# Reshaping a nanobody against a yeast TPR protein

The target is the TPR repeat-containing protein associated with Hsp90, from Saccharomyces cerevisiae.

Target sequence: SQFEKQKEQGNSLFKQGLYREAVHCYDQLITAQPQNPVGYSNKAMALIKLGEYTQAIQMCQQGLRYTSTAEHVAIRSKLQYRLELAQGAVGSVQIPVVEVDELPEGYDRS

Starting nanobody, numbered sequentially along the chain: EVQVVESGGGLVQPGGSLRLSCAASGFTSDDIILVFGWYRQAPGNQHERVAIITSEGRIEYPDSVKGRFTISRDNAKNTGYLQMNSLKSEDTAVYYCATVDVYDVSRDDFYWGQGTQVTVSS

Predicted structure:
């Protein structure tokens, strides 16, 4: 279907690390099927990758409204995880990287 | 290819116990986070969820099995478990494992195993 083709296009962009472009494709999913949680779920993940956690929370909350049936347990689980991830990032105590010329040796080894 | 394989089913007397396992493999990422669900279907009935453990560790059981069934998982092995105690004849069914990587944008539905038969003899 056109919905599946648009989803696959957005997913391909997401896998390439082109998260803003993926968000655009996922917005088209939401426009085409506003009661389908898939668009909200995928957009939330792309927004998390972009560090836009408040918007990701909003997408998760909107998507969860459409996951009340037994058929949506898997995607509801994905939305709940992404909501928790984004909420944790907003609410966590972050150590500010303020005018640091170099990273502390044991602090950021990833 | 993601594969989901159940094991541990069999024939048991009422009041007995069985432990089901669900091995998930074939994921393309090293950092996966799995939800595990156990469903069952007896002849003539619809699928019934009997346990779920979410990525954040929340566990749910229906009243029909609460206190008798325990779901757990081993994240290092990508394996889910269902411990079934105090088995009754009405627990006779094919038991299916369901799992999904909550990080994956490509999969919107569960992967399912083939099912394992549990028979509680009368």
């Amino acid at each position: 279907s056109q919905f599946e083709k648009q989803k696959e296009q957005g997913n391909s962009l997401f896998k390439q690390g082109l998260y803003r472009e993926a968000v655009h494709c996922y917005d088209q999913l939401i426009t085409a099927q506003p009661q389908n949680p898939v668009g909200y779920s995928n957009k939330a993940m792309a927004l998390i990758k972009l560090g836009e956690y408040t918007q990701a929370i909003q997408m998760c909350q909107q998507g969860l409204r459409y996951t009340s049936t037994a058929e949506h347990v898997a995607i509801r689980s994905k939305l709940q995880y992404r909501l928790e991830l984004a909420q944790g990032a907003v609410g966590s105590v972050q150590i500010p990287v303020v005018e640091v010329d170099e990273l502390p040796e044991g602090y950021d080894r990833s | 290819e993601v594969q989901v394989v159940e094991s541990g089913g069999g024939l048991v007397q009422p009041g007995g116990s069985l432990r089901l396992s669900c091995a998930a493999s074939g994921f393309t990422s090293d950092d996966i986070i799995l939800v595990f669900g156990w469903y069952r279907q007896a002849p003539g009935n619809q699928h019934e969820r009997v346990a779920i453990i979410t990525s954040e560790g929340r566990i749910e059981y229906p009243d029909s099995v609460k206190g008798r069934f325990t779901i757990s998982r081993d994240n290092a092995k990508n394996t889910g478990y269902l411990q079934m105690n105090s088995l009754k004849s009405e627990d006779t069914a094919v038991y299916y494992c369901a799992t999904v990587d909550v990080y994956d944008v490509s999969r919107d539905d569960f992967y399912w195993g083939q099912g394992t038969q549990v028979t509680v003899s009368s």

All structures and outcomes here are computed predictions, and none is an experimental measurement.

## Trial 1

Will the target be bound less tightly after the binder swaps V105W/S106H/D109Q/F110L?

Prediction: Yes, far less tightly. In the starting binder's CDR3 loop, V105 nestles among target N11, F14, N42 and M45. Binder S106 hydrogen-bonds to target K15, F110 rests on target V73 and A74, and binder D109 hardly reaches the surface.

The variant cannot be placed reliably, so its contacts are unknown. Tryptophan may be too large for the valine's site, but four simultaneous swaps leave the cause open. The starting sequence remains the working design.

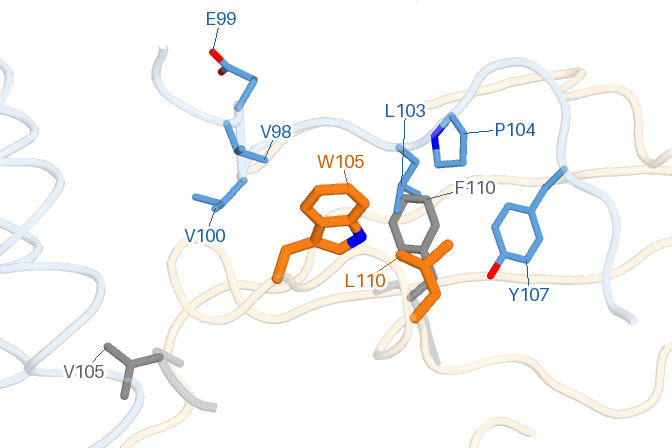
V105W/F110L with the old binder laid onto the new pose, showing old side chains in gray, new ones in orange, and target V98, E99, V100, L103, P104 and Y107 in blue. In every panel, a dashed line is a polar contact in that particular model; some don't hold up in repeat predictions, and the text doesn't count them.

## Trial 2

Would the binder bind better or worse after Y103F?

Prediction: Neither, it should be similar. Binder Y103 lies against target M45, K49 and Y81, with a hydrogen bond to K49 and a backbone hydrogen bond to target R82. Phenylalanine, lacking the hydroxyl, keeps only the M45 and Y81 contacts, which suggests that nonpolar packing is this position's main job. Binder D108 also loses its salt bridge to target K78 without evident cost. The swap is not kept.

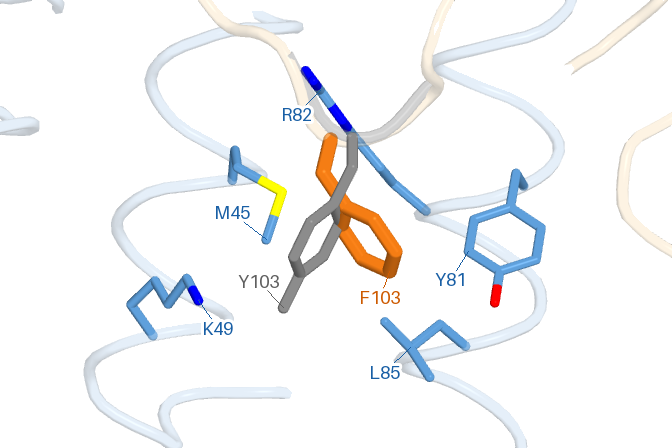
Y103F with target M45, K49, Y81, R82 and L85.

## Trial 3

Is V35Y/Y103M/R107W/F110L something I'd regret ordering, as far as binding goes?

Prediction: Not really; binding is about unchanged. In CDR1, Y35 keeps the valine's contact with target S77 and also reaches V73. Binder M103 still covers target M45 and Y81, though the links to K49 and R82 go. Binder W107 retains the backbone hydrogen bond to target K78, and L110 sits on target V73 and A74 as phenylalanine does.

Positions 103 and 110 seem to accept other hydrophobic side chains, at least in this combination. The working design stays as it is.

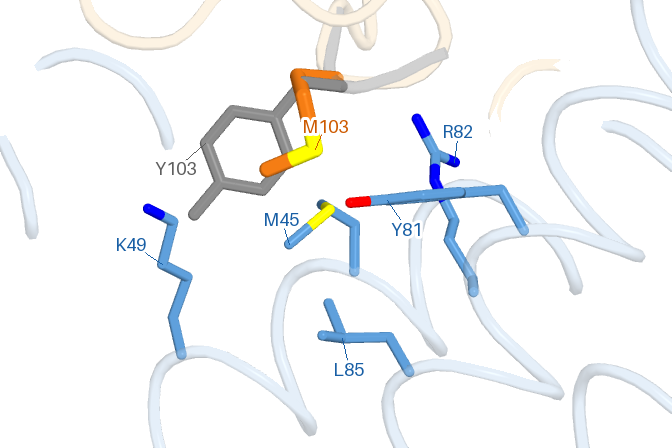
Y103M with target M45, K49, Y81, R82 and L85.

## Trial 4

Does V102A/Y103F favour binding or disfavour it?

Prediction: It disfavours it. Binder V102 touches target S77, K78 and Y81, whereas the smaller alanine packs against Y81 alone, keeping the backbone bond to target R82. Binder F103 again gives up target K49, and binder I33 loses target Y81.

Since Y103F alone is neutral, the likely cost is the thinner packing at 102, where two methyl groups are gone. Neither swap is carried forward.

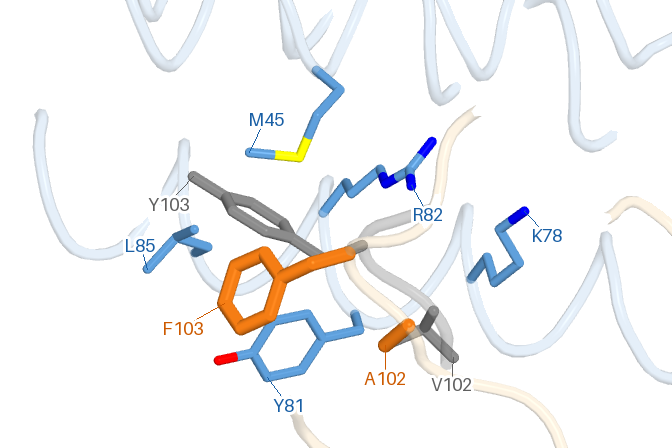
V102A/Y103F, the old binder overlaid on the new pose, with target M45, K78, Y81, R82 and L85.

## Trial 5

Does Y103Q/D104W undermine what the working design already does well against the target?

Prediction: Yes, severely. Binder Y103 supplies packing on target M45 and Y81, while D104 makes backbone hydrogen bonds to target K78 and R82. No trustworthy pose emerges for the variant.

Polar glutamine may suit that patch poorly, and tryptophan removes a negative charge beside two basic residues and could distort the loop. Either might be responsible, and both are dropped.

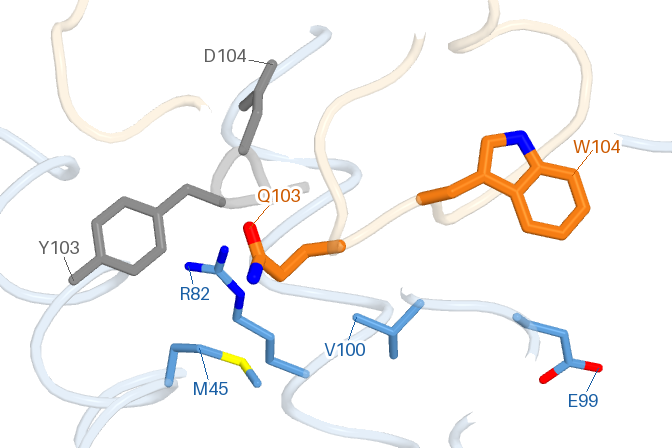
Y103Q/D104W, the old binder overlaid on the new pose, with target M45, R82, E99 and V100.

## Trial 6

Will the target be held less tightly after Y103F/D108N?

Prediction: Yes, much less tightly. Binder D108 forms salt bridges with target K7 and K78 and leans on target V38. Asparagine has nearly the same shape but no charge, and the variant's placement is uncertain.

Y103F is tolerated alone, so suspicion falls on D108N. Trial 2 loses the K78 bridge harmlessly, but removing the charge that serves both lysines appears to be too much. The pair is discarded.

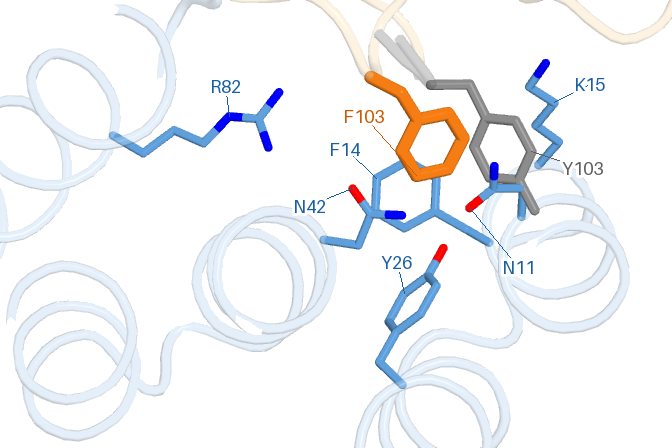
Y103F, the old binder overlaid on the new pose, with target N11, F14, K15, Y26, N42 and R82.

## Trial 7

Would binding be better or worse after I33R/V102A/Y103F/D109E?

Prediction: Neither, it should be much the same. Binder R33 keeps the isoleucine's packing on target Y81 and adds a hydrogen bond to it. Binder A102 touches target K78 and Y81 but not S77, F103 trades target K49 and R82 for L85, and binder residue 109 stays peripheral.

V102A/Y103F is harmful in trial 4, so the other two swaps apparently compensate, perhaps through the new bond to target Y81. None of the four is adopted.

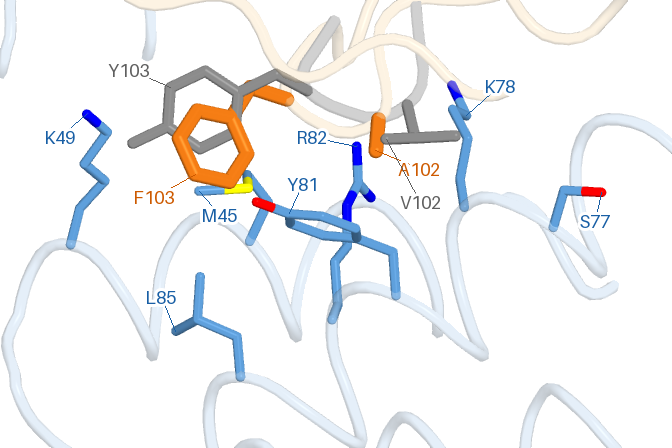
V102A/Y103F with target M45, K49, S77, K78, Y81, R82 and L85.

## Trial 8

Would I regret ordering I52T/D104H, binding-wise?

Prediction: Probably; binding gets far worse. Binder I52, in CDR2, only grazes target V73 and S77, while D104 has backbone bonds to target K78 and R82. The variant yields no dependable pose to compare.

As in trial 5, a large loss accompanies replacing D104, hinting that aspartate supports the loop's shape or complements the nearby positive charge. Neither trial isolates it, and I52T could disturb the nanobody itself. The working design is unchanged.

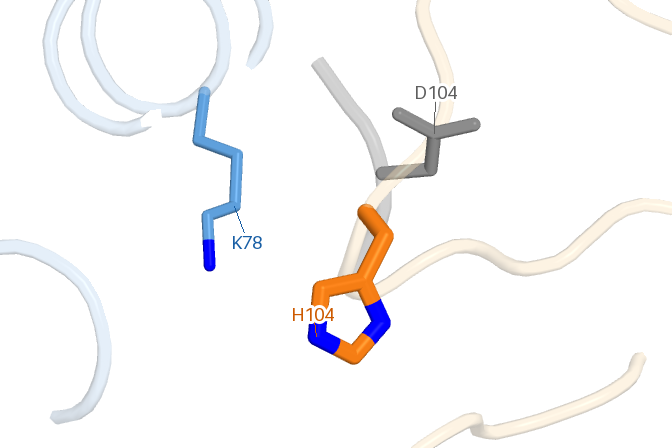
D104H, the old binder overlaid on the new pose, with target K78.

## Trial 9

Does S55T/G57S/R58T/D109E favour binding or disfavour it?

Prediction: It favours it. Beforehand, binder S55 just brushes target Y81, and binder G57 and R58 make no lasting contact. Now T55 packs against target Y81 and E84, and all three new CDR2 residues hydrogen-bond to E84. Binder T54 settles onto target S77 and Y81, and binder E56 no longer crowds the like charge of target E84. Binder E109 remains marginal.

Hydroxyls are good partners for a carboxylate, and a better-seated CDR2 plausibly explains the gain, though no single swap can take the credit. All four enter the working design.

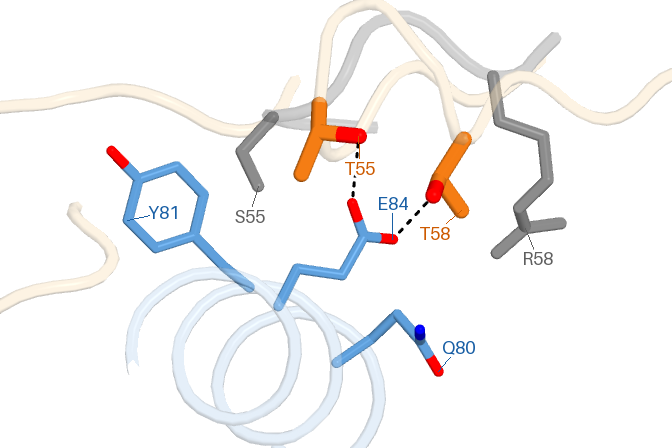
S55T/R58T with target Q80, Y81 and E84.

## Trial 10

Does I33E undermine the working design's hold on the target?

Prediction: No, it keeps pace. Glutamate lies against target Y81 as isoleucine does, presumably using its methylene groups. Elsewhere, binder E60 gains a salt bridge to target R76, but binder R49 comes near that same positive charge, and binder D104 loses its backbone bond to target R82. Position 33 looks permissive, and I33 stays.

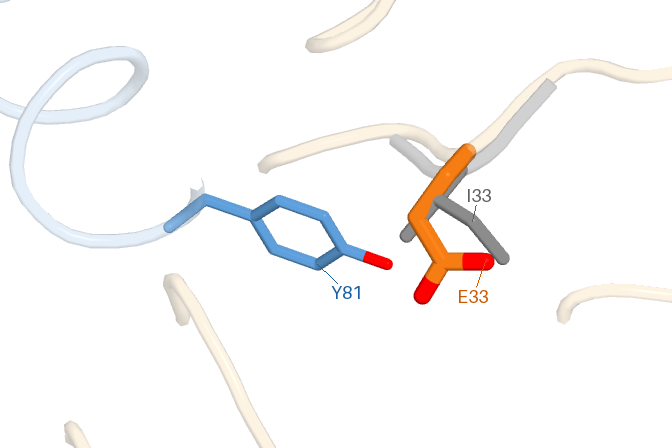
I33E with target Y81.

## Trial 11

Will the target be bound less tightly after S57R?

Prediction: No, about equally tightly. Binder S57 hydrogen-bonds to target E84, whereas arginine scarcely reaches it despite the complementary charge. That one bond seems dispensable, perhaps because binder T55 and T58 also engage the glutamate. The working design keeps S57.

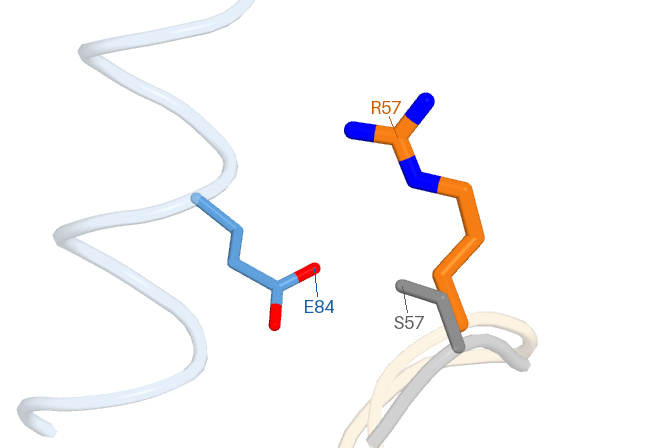
S57R with target E84.

## Trial 12

Would the nanobody bind better or worse after T54V?

Prediction: Slightly better. Binder T54 rests on target S77 and Y81. Valine, with a methyl in place of the hydroxyl, keeps both and adds target Q80, although that contact does not appear in every model of this design. A fully nonpolar side chain probably suits the spot beside the tyrosine ring. T54V joins the working design.

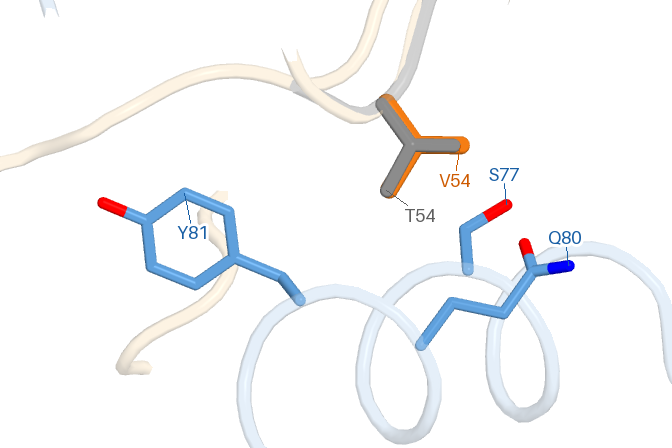
T54V with target S77, Q80 and Y81.

## Trial 13

Is T58L/E109M an order I'd regret, in terms of binding?

Prediction: No, it improves binding slightly. Binder position 58 exchanges a hydrogen bond to target E84 for leucine's packing against target Q80. Binder M109, like the glutamate before it, only skims target A74.

The contacts point to the leucine, since burying surface can be worth more than an exposed hydrogen bond, but removing the charge at 109 may also matter. Both swaps are carried forward.

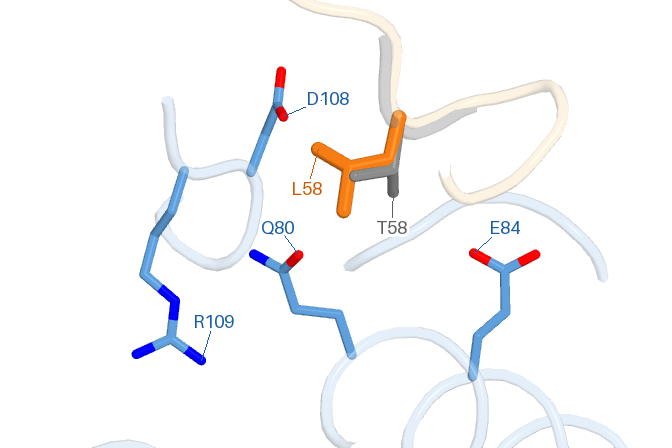
T58L with target Q80, E84, D108 and R109.

## Trial 14

Is binding favoured or disfavoured by V54N/T55Y?

Prediction: Strongly disfavoured. Binder V54 packs against target S77 and Y81. Asparagine hydrogen-bonds to target Q80 and the S77 backbone but leaves Y81. Binder Y55 still touches target Y81 but loses threonine's packing and hydrogen bond with target E84, and binder L58 comes away from target Q80.

The new polar bonds apparently cannot replace the close fit of two small, branched side chains, though the two effects cannot be separated. V54 and T55 stay.

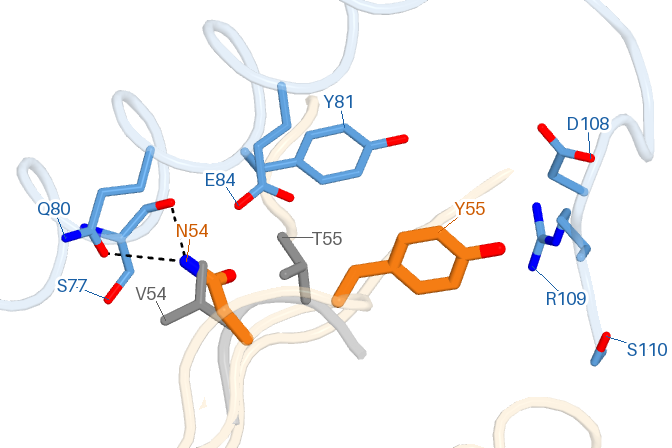
V54N/T55Y with target residues including S77, Q80, Y81 and E84.

## Trial 15

Does D101Q/V105T undermine what the working design does well?

Prediction: Yes, it weakens binding. Binder residue 101 hardly meets target K78 in either form. Binder T105 keeps valine's backbone bonds to target N11 and N42 and its packing on F14, N42 and M45, but a hydrogen bond replaces the packing on N11. Binder S106 shifts its hydrogen bond from target K15 to N11.

Burying a hydroxyl near target F14 and M45 may cost more than the new bond repays, although D101Q could contribute. Neither swap is kept.

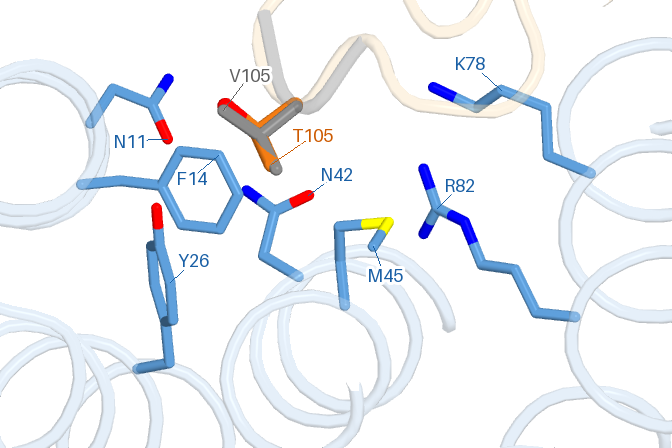
V105T with target N11, F14, Y26, N42, M45, K78 and R82.

## Trial 16

Will the target be gripped less tightly after V54I?

Prediction: No, about as tightly. Isoleucine preserves valine's contacts with target S77 and Y81 and extends to Q80. The extra carbon brings no clear benefit, suggesting that either branched hydrophobic residue fills the site adequately. V54 is retained.

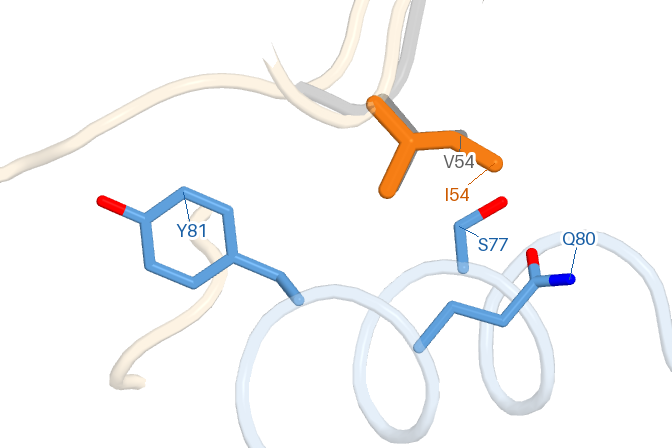
V54I with target S77, Q80 and Y81.

## What this target wants from a binder

The best design overall is the working design from trial 13. It carries T54V/S55T/G57S/R58L/D109M and is predicted to bind far better than the start, with a confidently modelled interface.

Final sequence: EVQVVESGGGLVQPGGSLRLSCAASGFTSDDIILVFGWYRQAPGNQHERVAIIVTESLIEYPDSVKGRFTISRDNAKNTGYLQMNSLKSEDTAVYYCATVDVYDVSRDMFYWGQGTQVTVSS

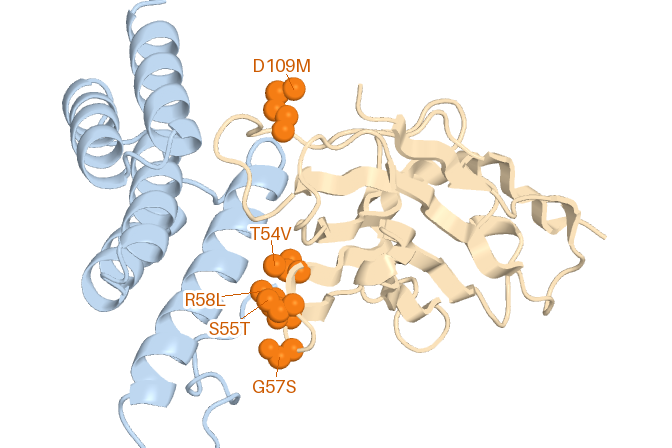
The whole final complex, with the target pale blue, the binder pale orange and side chains that differ from the start as orange spheres.

The predictions favour preserving the core of CDR3. That means valine at 105 against target F14 and M45, aspartate at 108 between target K7 and K78, and probably aspartate at 104, where backbone bonds reach target K78 and R82. Position 103 suits a sizeable hydrophobic side chain on target M45 and Y81, as does 110 on target V73 and A74. Valine is the safer choice at 102.

Every predicted gain involves CDR2, facing target S77, Q80, Y81 and E84. The favoured arrangement has valine or isoleucine at 54, threonine at 55 bonding to target E84, and leucine at 58. Binder positions 33 and 57 are more forgiving.

The predictions argue against neutralising binder D108, replacing D104, putting bulky or polar residues at 105, and pairing a polar 54 with a large 55. These cautions all come from combined swaps, and the case for keeping D108 is the clearest.